# Redesigning a nanobody against a bacterial VapC family toxin

Target, a VapC family toxin from a type II toxin-antitoxin system: MRLLLDTHVLLWAAGEPEKLSKTARSLLVDESNVLFFSSASIWEIVIKRGLGRDDFKVDPLRLRKMLVTNGYTEISVTSDHALAVDGLPLLHKDPFDRILLAQARSEGFSLVTSDEQLMKYGEGIISASADTQSGCGT

Starting nanobody, numbered sequentially along the chain: QVQLVESGGGLVQPRGSLRLSCAASGFDLLFAVMSWYRQAPGKEREMVSTIRVRSGETNYSDSVKGRFTISRDNAKNTVYLHMNSLKPEDTAVYYCNAKGLYGEPWGQGTQVTVSS

The two are predicted to dock like this:
């Protein structure tokens, strides 16, 4: 599969792997999957780290270097990606999540996300959240 | 808490083989450059092998090329050092190290002794 990882999924994989569901972790460790990250996620980390957000205290330069060194592929935000955001229903307001979803759909990637509200957009979105706390199995 | 635990060391005859393990906890190997180092008595710690876990890119010191192989098991969050054709000069404490966003933790080490 070709997987675009949202910003929190990148941060969790790098530093809080216990927050990844078993399914999400299996997707990330499976070498048959091609993993992507967006320059938009790097930008989000820069902005929110500068604002003092506790969940964004990762050095974005180190993160990007480690991702590339470990075989993750960076995708740039293009005008086509930005224009594709206009086609998304207003179910979610975060501009970073919206551009990530637009990029994933434009490139034919599945988006791996921690955000339940993004699941409302339908197909091609994979939850990264911990399995529902238990054998609710579901 | 990020921790590395080595195991698999022991006493072995020359030309023998051993497999060392380095199990990681508190972080996922996906974002790590994992390394094996060794330190013989009275010598400085030296690099043996490295692996960039996700890409699979490996490097070896000249003294072990062709004899040692670094590998990983991502499902077990573990890195291995397969040591073949062991020599008395390979006798050392072997340490694993991770380089990642959380710093550069070291394991406690495992003793490898190749009898002469």
């Amino acid at each position: 599969m070709r997987l675009l990882l949202d910003t929190h999924v990148l941060l969790w994989a790098a530093g809080e792997p216990e927050k990844l569901s078993k399914t999400a972790r299996s997707l990330l460790v499976d070498e048959s999957n091609v993993l992507f990250f967006s320059s938009a996620s790097i930008w989000e980390i820069v902005i929110k780290r500068g604002l003092g957000r506790d969940d964004f205290k990762v050095d974005p330069l180190r993160l990007r270097k480690m991702l590339v060194t470990n075989g993750y592929t960076e995708i740039s935000v293009t005008s086509d990606h930005a224009l594709a955001v206009d086609g998304l229903p207003l179910l979610h307001k975060d501009p970073f999540d919206r551009i990530l979803l637009a990029q994933a759909r434009s490139e034919g990637f599945s988006l791996v996300t921690s955000d339940e509200q993004l699941m409302k957009y339908g197909e091609g979105i994979i939850s990264a959240s911990a399995d529902t706390q238990s054998g609710c199995g579901t | 808490q990020v921790q590395l635990v080595e195991s698999g060391g022991g006493l072995v005859q020359p030309r023998g083989s051993l497999r060392l393990s380095c199990a990681a906890s508190g972080f996922d190997l996906l974002f790590a450059v994992m390394s094996w180092y060794r330190q013989a008595p009275g010598k400085e710690r030296e690099m043996v092998s490295t692996i960039r876990v996700r890409s699979g890119e490996t490097n070896y010191s000249d003294s072990v090329k062709g004899r040692f192989t670094i590998s990983r098991d991502n499902a077990k969050n573990t890195v291995y050092l397969h040591m073949n054709s062991l020599k008395p000069e390979d006798t050392a404490v072997y340490y694993c190290n991770a380089k990642g966003l959380y710093g550069e933790p070291w394991g406690q080490g495992t003793q490898v002794t190749v009898s002469s």

All structures were modelled, and whether each change helped or hurt binding was predicted by computation rather than measured.

## Trial 1

The replacements G100I, L101V and Y102R changed the nanobody's CDR3. The starting design could not be placed reliably on the toxin, so the old residues had no known partners. Predicted binding stayed about the same. The variant's position was just as uncertain, and the starting design remained the parent sequence.

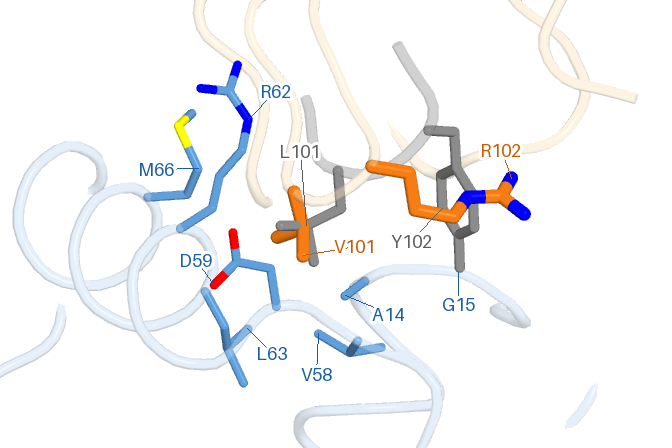
L101V and Y102R near target A14, G15, V58, R62 and L63, with old side chains in gray, new ones in orange and target residues in blue. Only one of the repeated predictions is pictured each time, with dashes for its possible hydrogen bonds; the discussion ignores those that don't recur across predictions.

## Trial 2

K99E reversed the charge of a CDR3 lysine with no assignable contacts. The variant was predicted to bind much as before. It still lacked a dependable binding mode and was not kept.

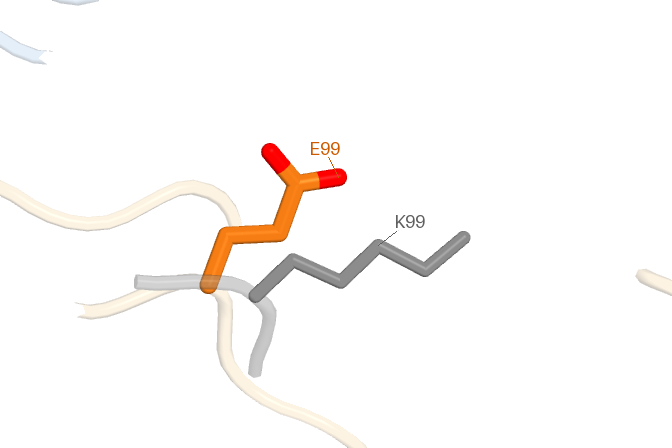
K99E, with no target residue close enough to be drawn.

## Trial 3

L30T put a small polar side chain in place of a CDR1 leucine whose partners were likewise unknown. This made no appreciable difference to predicted binding. The complex remained ill defined, and the parent sequence stood.

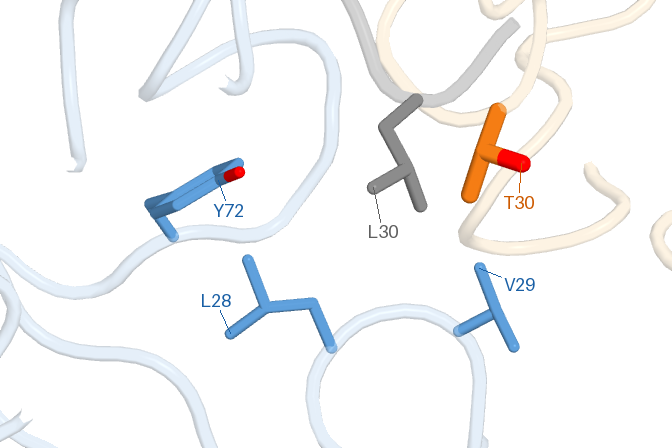
L30T beside target L28, V29 and Y72.

## Trial 4

This trial combined L30M in CDR1, R52I and R54G in CDR2, and K99E in CDR3, all at positions without established contacts. The variant was predicted to bind better and became the parent sequence.

The nanobody now had a credible position, with I52 against target T69. Its M30 and G54 grazed target N70, and E99 lay at the edge of target K65 and M66. Removing positive charge plausibly eased the approach to a surface bearing K65 and R62. K99E had not sufficed alone, however, and no single replacement could be credited.

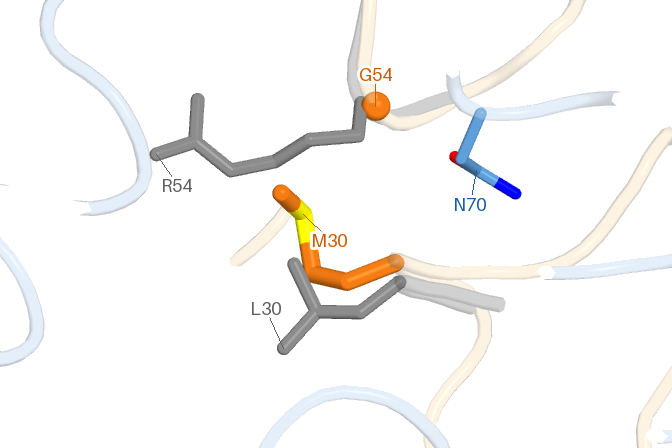
R54G and L30M near target N70, with the old binder laid onto the new pose.

## Trial 5

F31L shrank a CDR1 side chain that lay against target A13, A14, M66, L67, N70 and Y72, while its backbone hydrogen-bonded to N70. Predicted binding improved, and the replacement was carried forward.

L31 gave up M66 and L67 but kept the rest. Nearby, binder M30 settled against target A13 and P17, and binder D28 formed a salt bridge with target R25. The smaller side chain probably let the whole loop seat more comfortably.

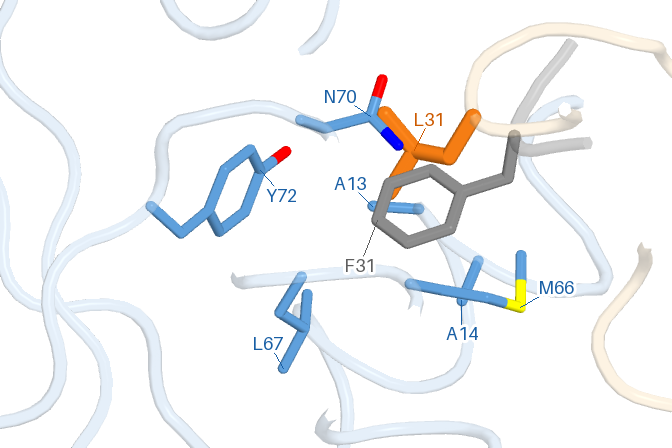
F31L among target A13, A14, M66, L67, N70 and Y72.

## Trial 6

M30L and L31F restored the original CDR1 residues, and E104D shortened a CDR3 side chain. M30 had rested on target A13, P17, L20 and L28, L31 had occupied the site between target A14 and Y72, and E104 had leaned on target R62 in a salt bridge. The combination was predicted to bind worse and was dropped.

D104 kept the salt bridge, but L30 left the hydrophobic patch and only brushed target N70. Binder D28 lost target R25, and binder L101 lost target G15 and M66. The pattern resembled a reversal of trial 5, although the replacements were not separated here.

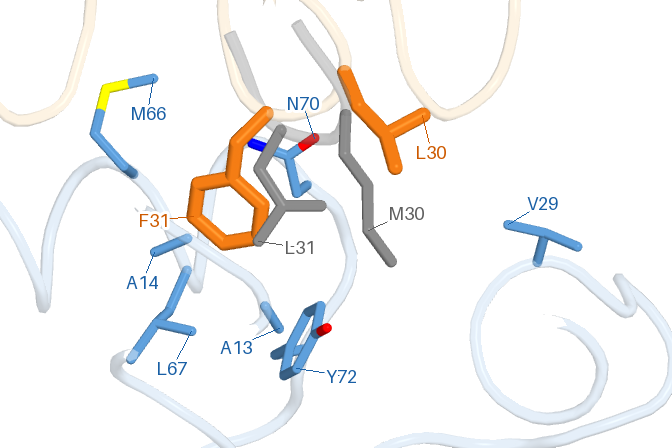
L31F and M30L near target A13, A14, M66, N70 and Y72.

## Trial 7

L101Y enlarged a CDR3 leucine nestled against target A14, G15, L63 and M66. The variant was predicted to bind far worse and was discarded.

Y101 traded target G15 and M66 for V58 and R62, and made hydrogen bonds with R62 and the backbone of D59. Further polar contacts appeared elsewhere, while binder E104 stopped packing against target R62. The contacts did not explain so large a loss, but a rigid ring with a polar tip may have suited this hydrophobic site poorly.

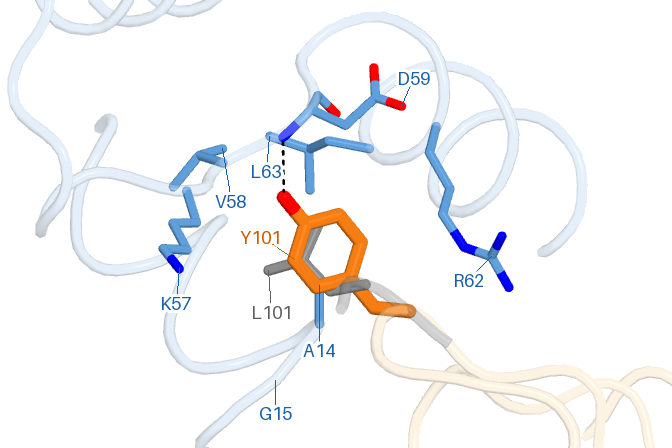
L101Y near target A14, G15, V58, D59, R62 and L63.

## Trial 8

G103W added a large ring at a CDR3 glycine that only skimmed target R62. Predicted binding was essentially unchanged, so the parent sequence was retained. W103 also just skimmed R62, although binder Y102 gained contact with target V58. The indole probably found little surface to bury against.

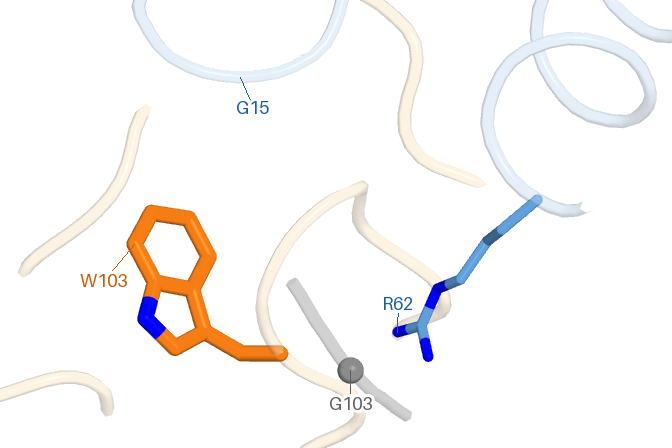
G103W near target G15 and R62.

## Trial 9

L31Y, G54K and L101W added bulk to each CDR. The two leucines had flanked target A14, with L31 toward Y72 and L101 toward L63, and G54 had grazed target N70. This design was predicted to bind far worse and was rejected.

It could no longer be placed reliably on the toxin. Crowding at the leucine sites was a plausible cause, as was the return of positive charge to CDR2, but their effects could not be distinguished.

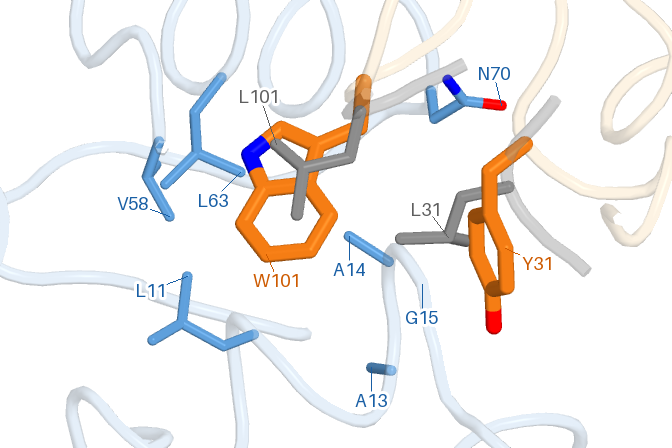
L101W and L31Y near target A13, A14, G15, V58, L63 and N70.

## Trial 10

The replacements were D28G in CDR1, S55I in CDR2 and G100N in CDR3. D28 had lain against target P17 and formed a salt bridge with target R25. S55 had made only glancing contact with target E31, and G100 with target R62 and M66. Together they were predicted to bind better, giving a new parent sequence.

G28 formed a main-chain hydrogen bond with the backbone of target G15. I55 packed against target N70, which also gained a hydrogen bond from the backbone of binder G54. N100 remained peripheral, and binder E104 lost its packing against target R62. A closer fit of CDR1 and CDR2 may have outweighed the lost salt bridge, though individual contributions were unresolved.

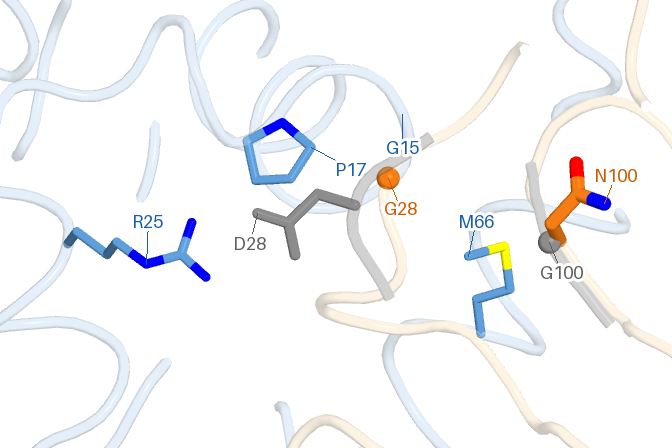
D28G and G100N near target G15, P17, R25 and M66.

## Trial 11

G54N added a side chain to the CDR2 glycine whose backbone hydrogen-bonded to target N70. Binding was predicted to be worse, and glycine stayed.

N54 made only faint contact with target L28, V29 and N70. The hydrogen bond disappeared, as did the packing of binder I55 against N70. Glycine's small size or backbone freedom probably allowed this turn to approach closely.

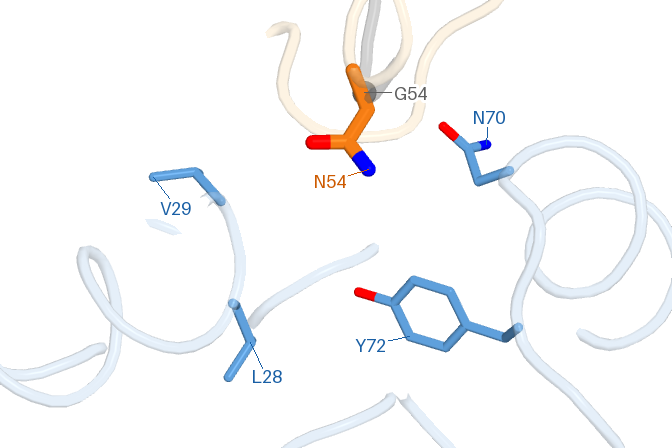
G54N near target L28, V29, N70 and Y72.

## Trial 12

L31F was tried alone, replacing the leucine that touched target A13, A14, N70 and Y72. The variant was predicted to bind far worse and was set aside.

F31 additionally reached target M66 and L67, and binder E99 gained contact with M66. Yet binder M30 lost target L20, binder G54 lost its hydrogen bond to target N70, and binder L101 lost target G15. The ring apparently made its extra contacts at the expense of all the surrounding loops.

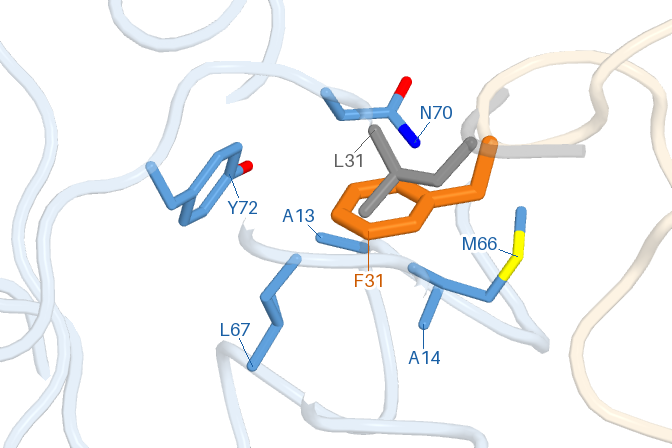
L31F among target A13, A14, M66, L67, N70 and Y72.

## Trial 13

Y102N removed a CDR3 ring that rested on target G15. The variant was predicted to bind about as well as the parent sequence, which was kept.

N102 only brushed target R62. Binder G28 gained a backbone hydrogen bond with target A14, binder L31 reached target L67, and framework N74 met target V29. Meanwhile, binder M30 lost target P17, L31 lost its hydrogen bond to target N70, and binder L101 lost target G15. These gains and losses may have roughly cancelled.

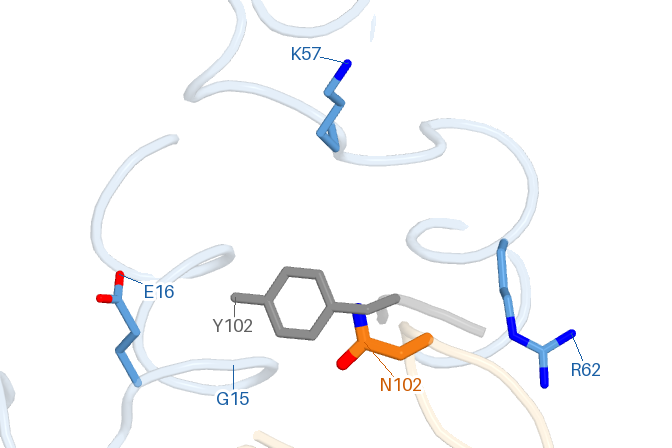
Y102N near target G15, E16, K57 and R62.

## Trial 14

Y102F removed just the hydroxyl from the same tyrosine over target G15. This replacement was predicted to bind better and entered the parent sequence.

F102 stayed on G15, and the contacts elsewhere shifted just as they had with asparagine, so those shifts alone could not account for the gain. Phenylalanine perhaps allowed that adjustment while still covering the exposed glycine backbone with a ring, which asparagine could not do.

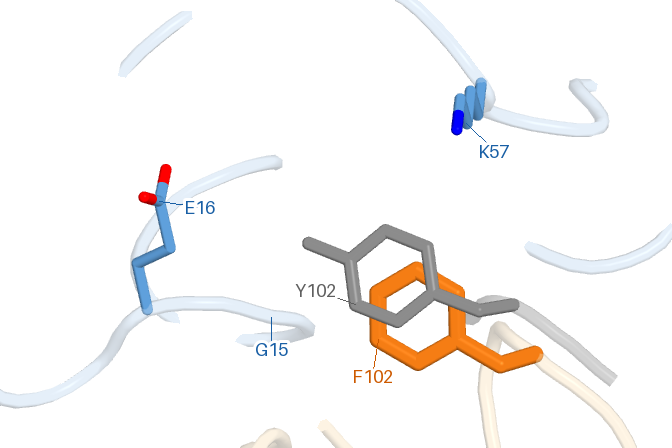
Y102F near target G15, E16 and K57.

## Trial 15

This trial made I52L in CDR2 and L101I and G103D in CDR3. I52 had touched target T69 and N70, and L101 had touched target A14, V58 and L63. The backbones of both L101 and G103 had hydrogen-bonded to target R62. The design was predicted to bind far worse and was not retained.

L52 kept only T69. I101 preserved its hydrophobic neighbours, but both backbone bonds to R62 vanished, and D103 formed no salt bridge in return. Binder G28 and G54 also lost their hydrogen bonds, to target A14 and N70 respectively. Altered branching or the loss of glycine may have distorted the loops.

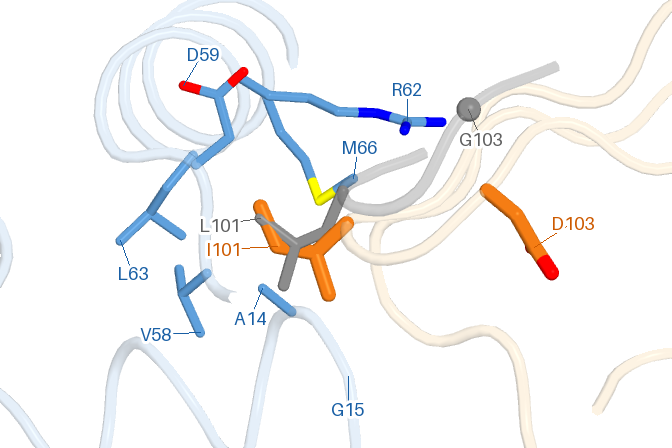
L101I and G103D near target A14, V58, R62, L63 and M66.

## Trial 16

I52T and I55S made CDR2 more polar, and E99W placed an aromatic residue in CDR3. Both isoleucines had packed against target N70, with I52 also on T69, while E99 had paired with target K65 and rested on M66. Predicted binding was far worse, and the parent sequence stood.

T52 kept its partners, but S55 made only slight contact. W99 spread over target R62, K65 and M66 without the salt bridge, and contacts in CDR1 rearranged. Losing the charge pair and some hydrophobic cover probably hurt, in unknown proportions.

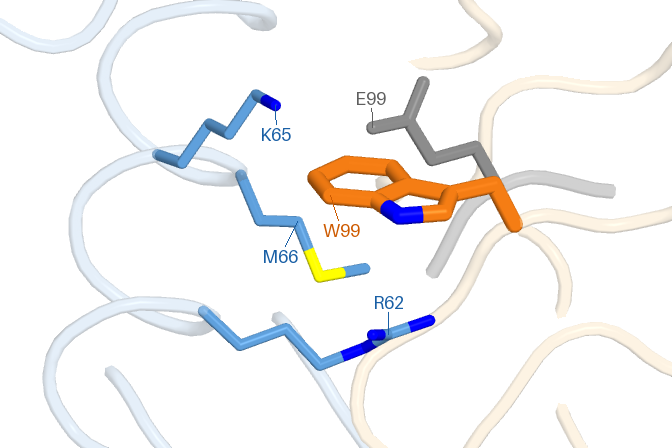
E99W near target R62, K65 and M66.

## Trial 17

L31F was tested in the updated parent sequence, where the leucine touched target A13, A14, L67, N70 and Y72. It was predicted to bind far worse, and leucine was kept.

F31 exchanged N70 for target L63, while binder L101 lost L63 and binder M30 lost target A13. As in trial 12, the ring seemed to displace its neighbours.

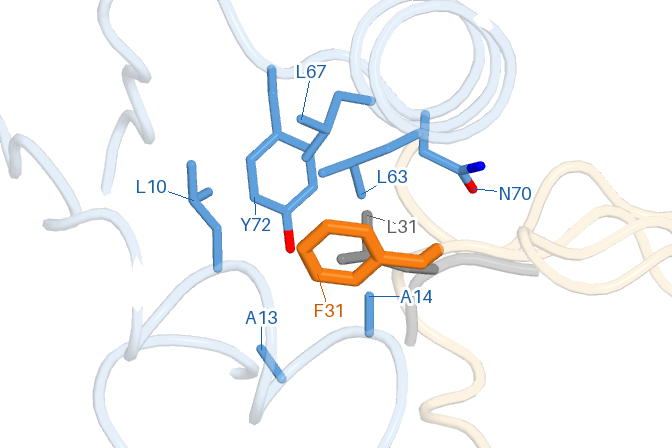
L31F among target L10, A13, A14, L63, L67, N70 and Y72.

## The resulting design

The best design came from trial 14 and carried D28G, L30M, F31L, R52I, R54G, S55I, K99E, G100N and Y102F. It had a confidently modelled interface and was predicted to bind far better than the starting nanobody.

Final sequence: QVQLVESGGGLVQPRGSLRLSCAASGFGLMLAVMSWYRQAPGKEREMVSTIIVGIGETNYSDSVKGRFTISRDNAKNTVYLHMNSLKPEDTAVYYCNAENLFGEPWGQGTQVTVSS

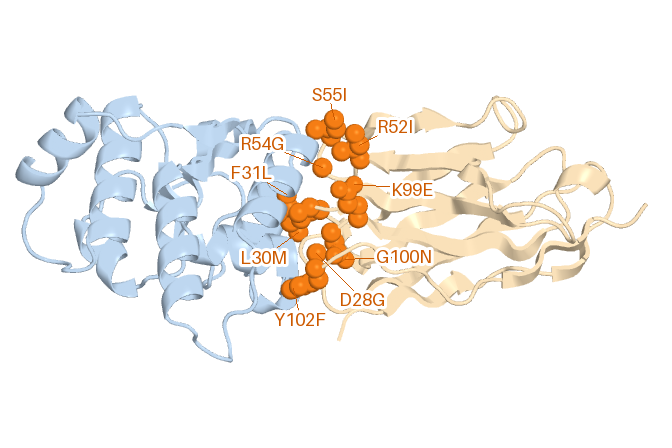
The whole final complex, with the target in pale blue, the binder in pale orange and side chains that differ from the start as orange spheres.

## What this target wants

The predictions favored moderately sized hydrophobic side chains on the toxin's helical surface. The clearest case was leucine at binder positions 31 and 101, on either side of target A14. Binder M30 extended that cover to target A13, L20 and L28, and phenylalanine did best of the residues tried singly at binder position 102, over target G15.

Around this core, the favored design relied on close backbone approaches. Binder G28 hydrogen-bonded to target A14, binder V53 and G54 to target N70, and binder N100, L101 and G103 to target R62. Isoleucines at binder positions 52 and 55 covered target T69 and N70, while binder E99 paired with target K65 and framework R72 with target E31. Support for G28, M30, I52, I55, E99 and N100 came from grouped replacements and was therefore less direct.

The predictions argued against aromatic rings at binder positions 31 and 101, against replacing glycine 54 and, more tentatively, against positive charge at 52, 54 and 99. They favored side chains that let all the loops seat together over larger ones that gained contacts only for themselves.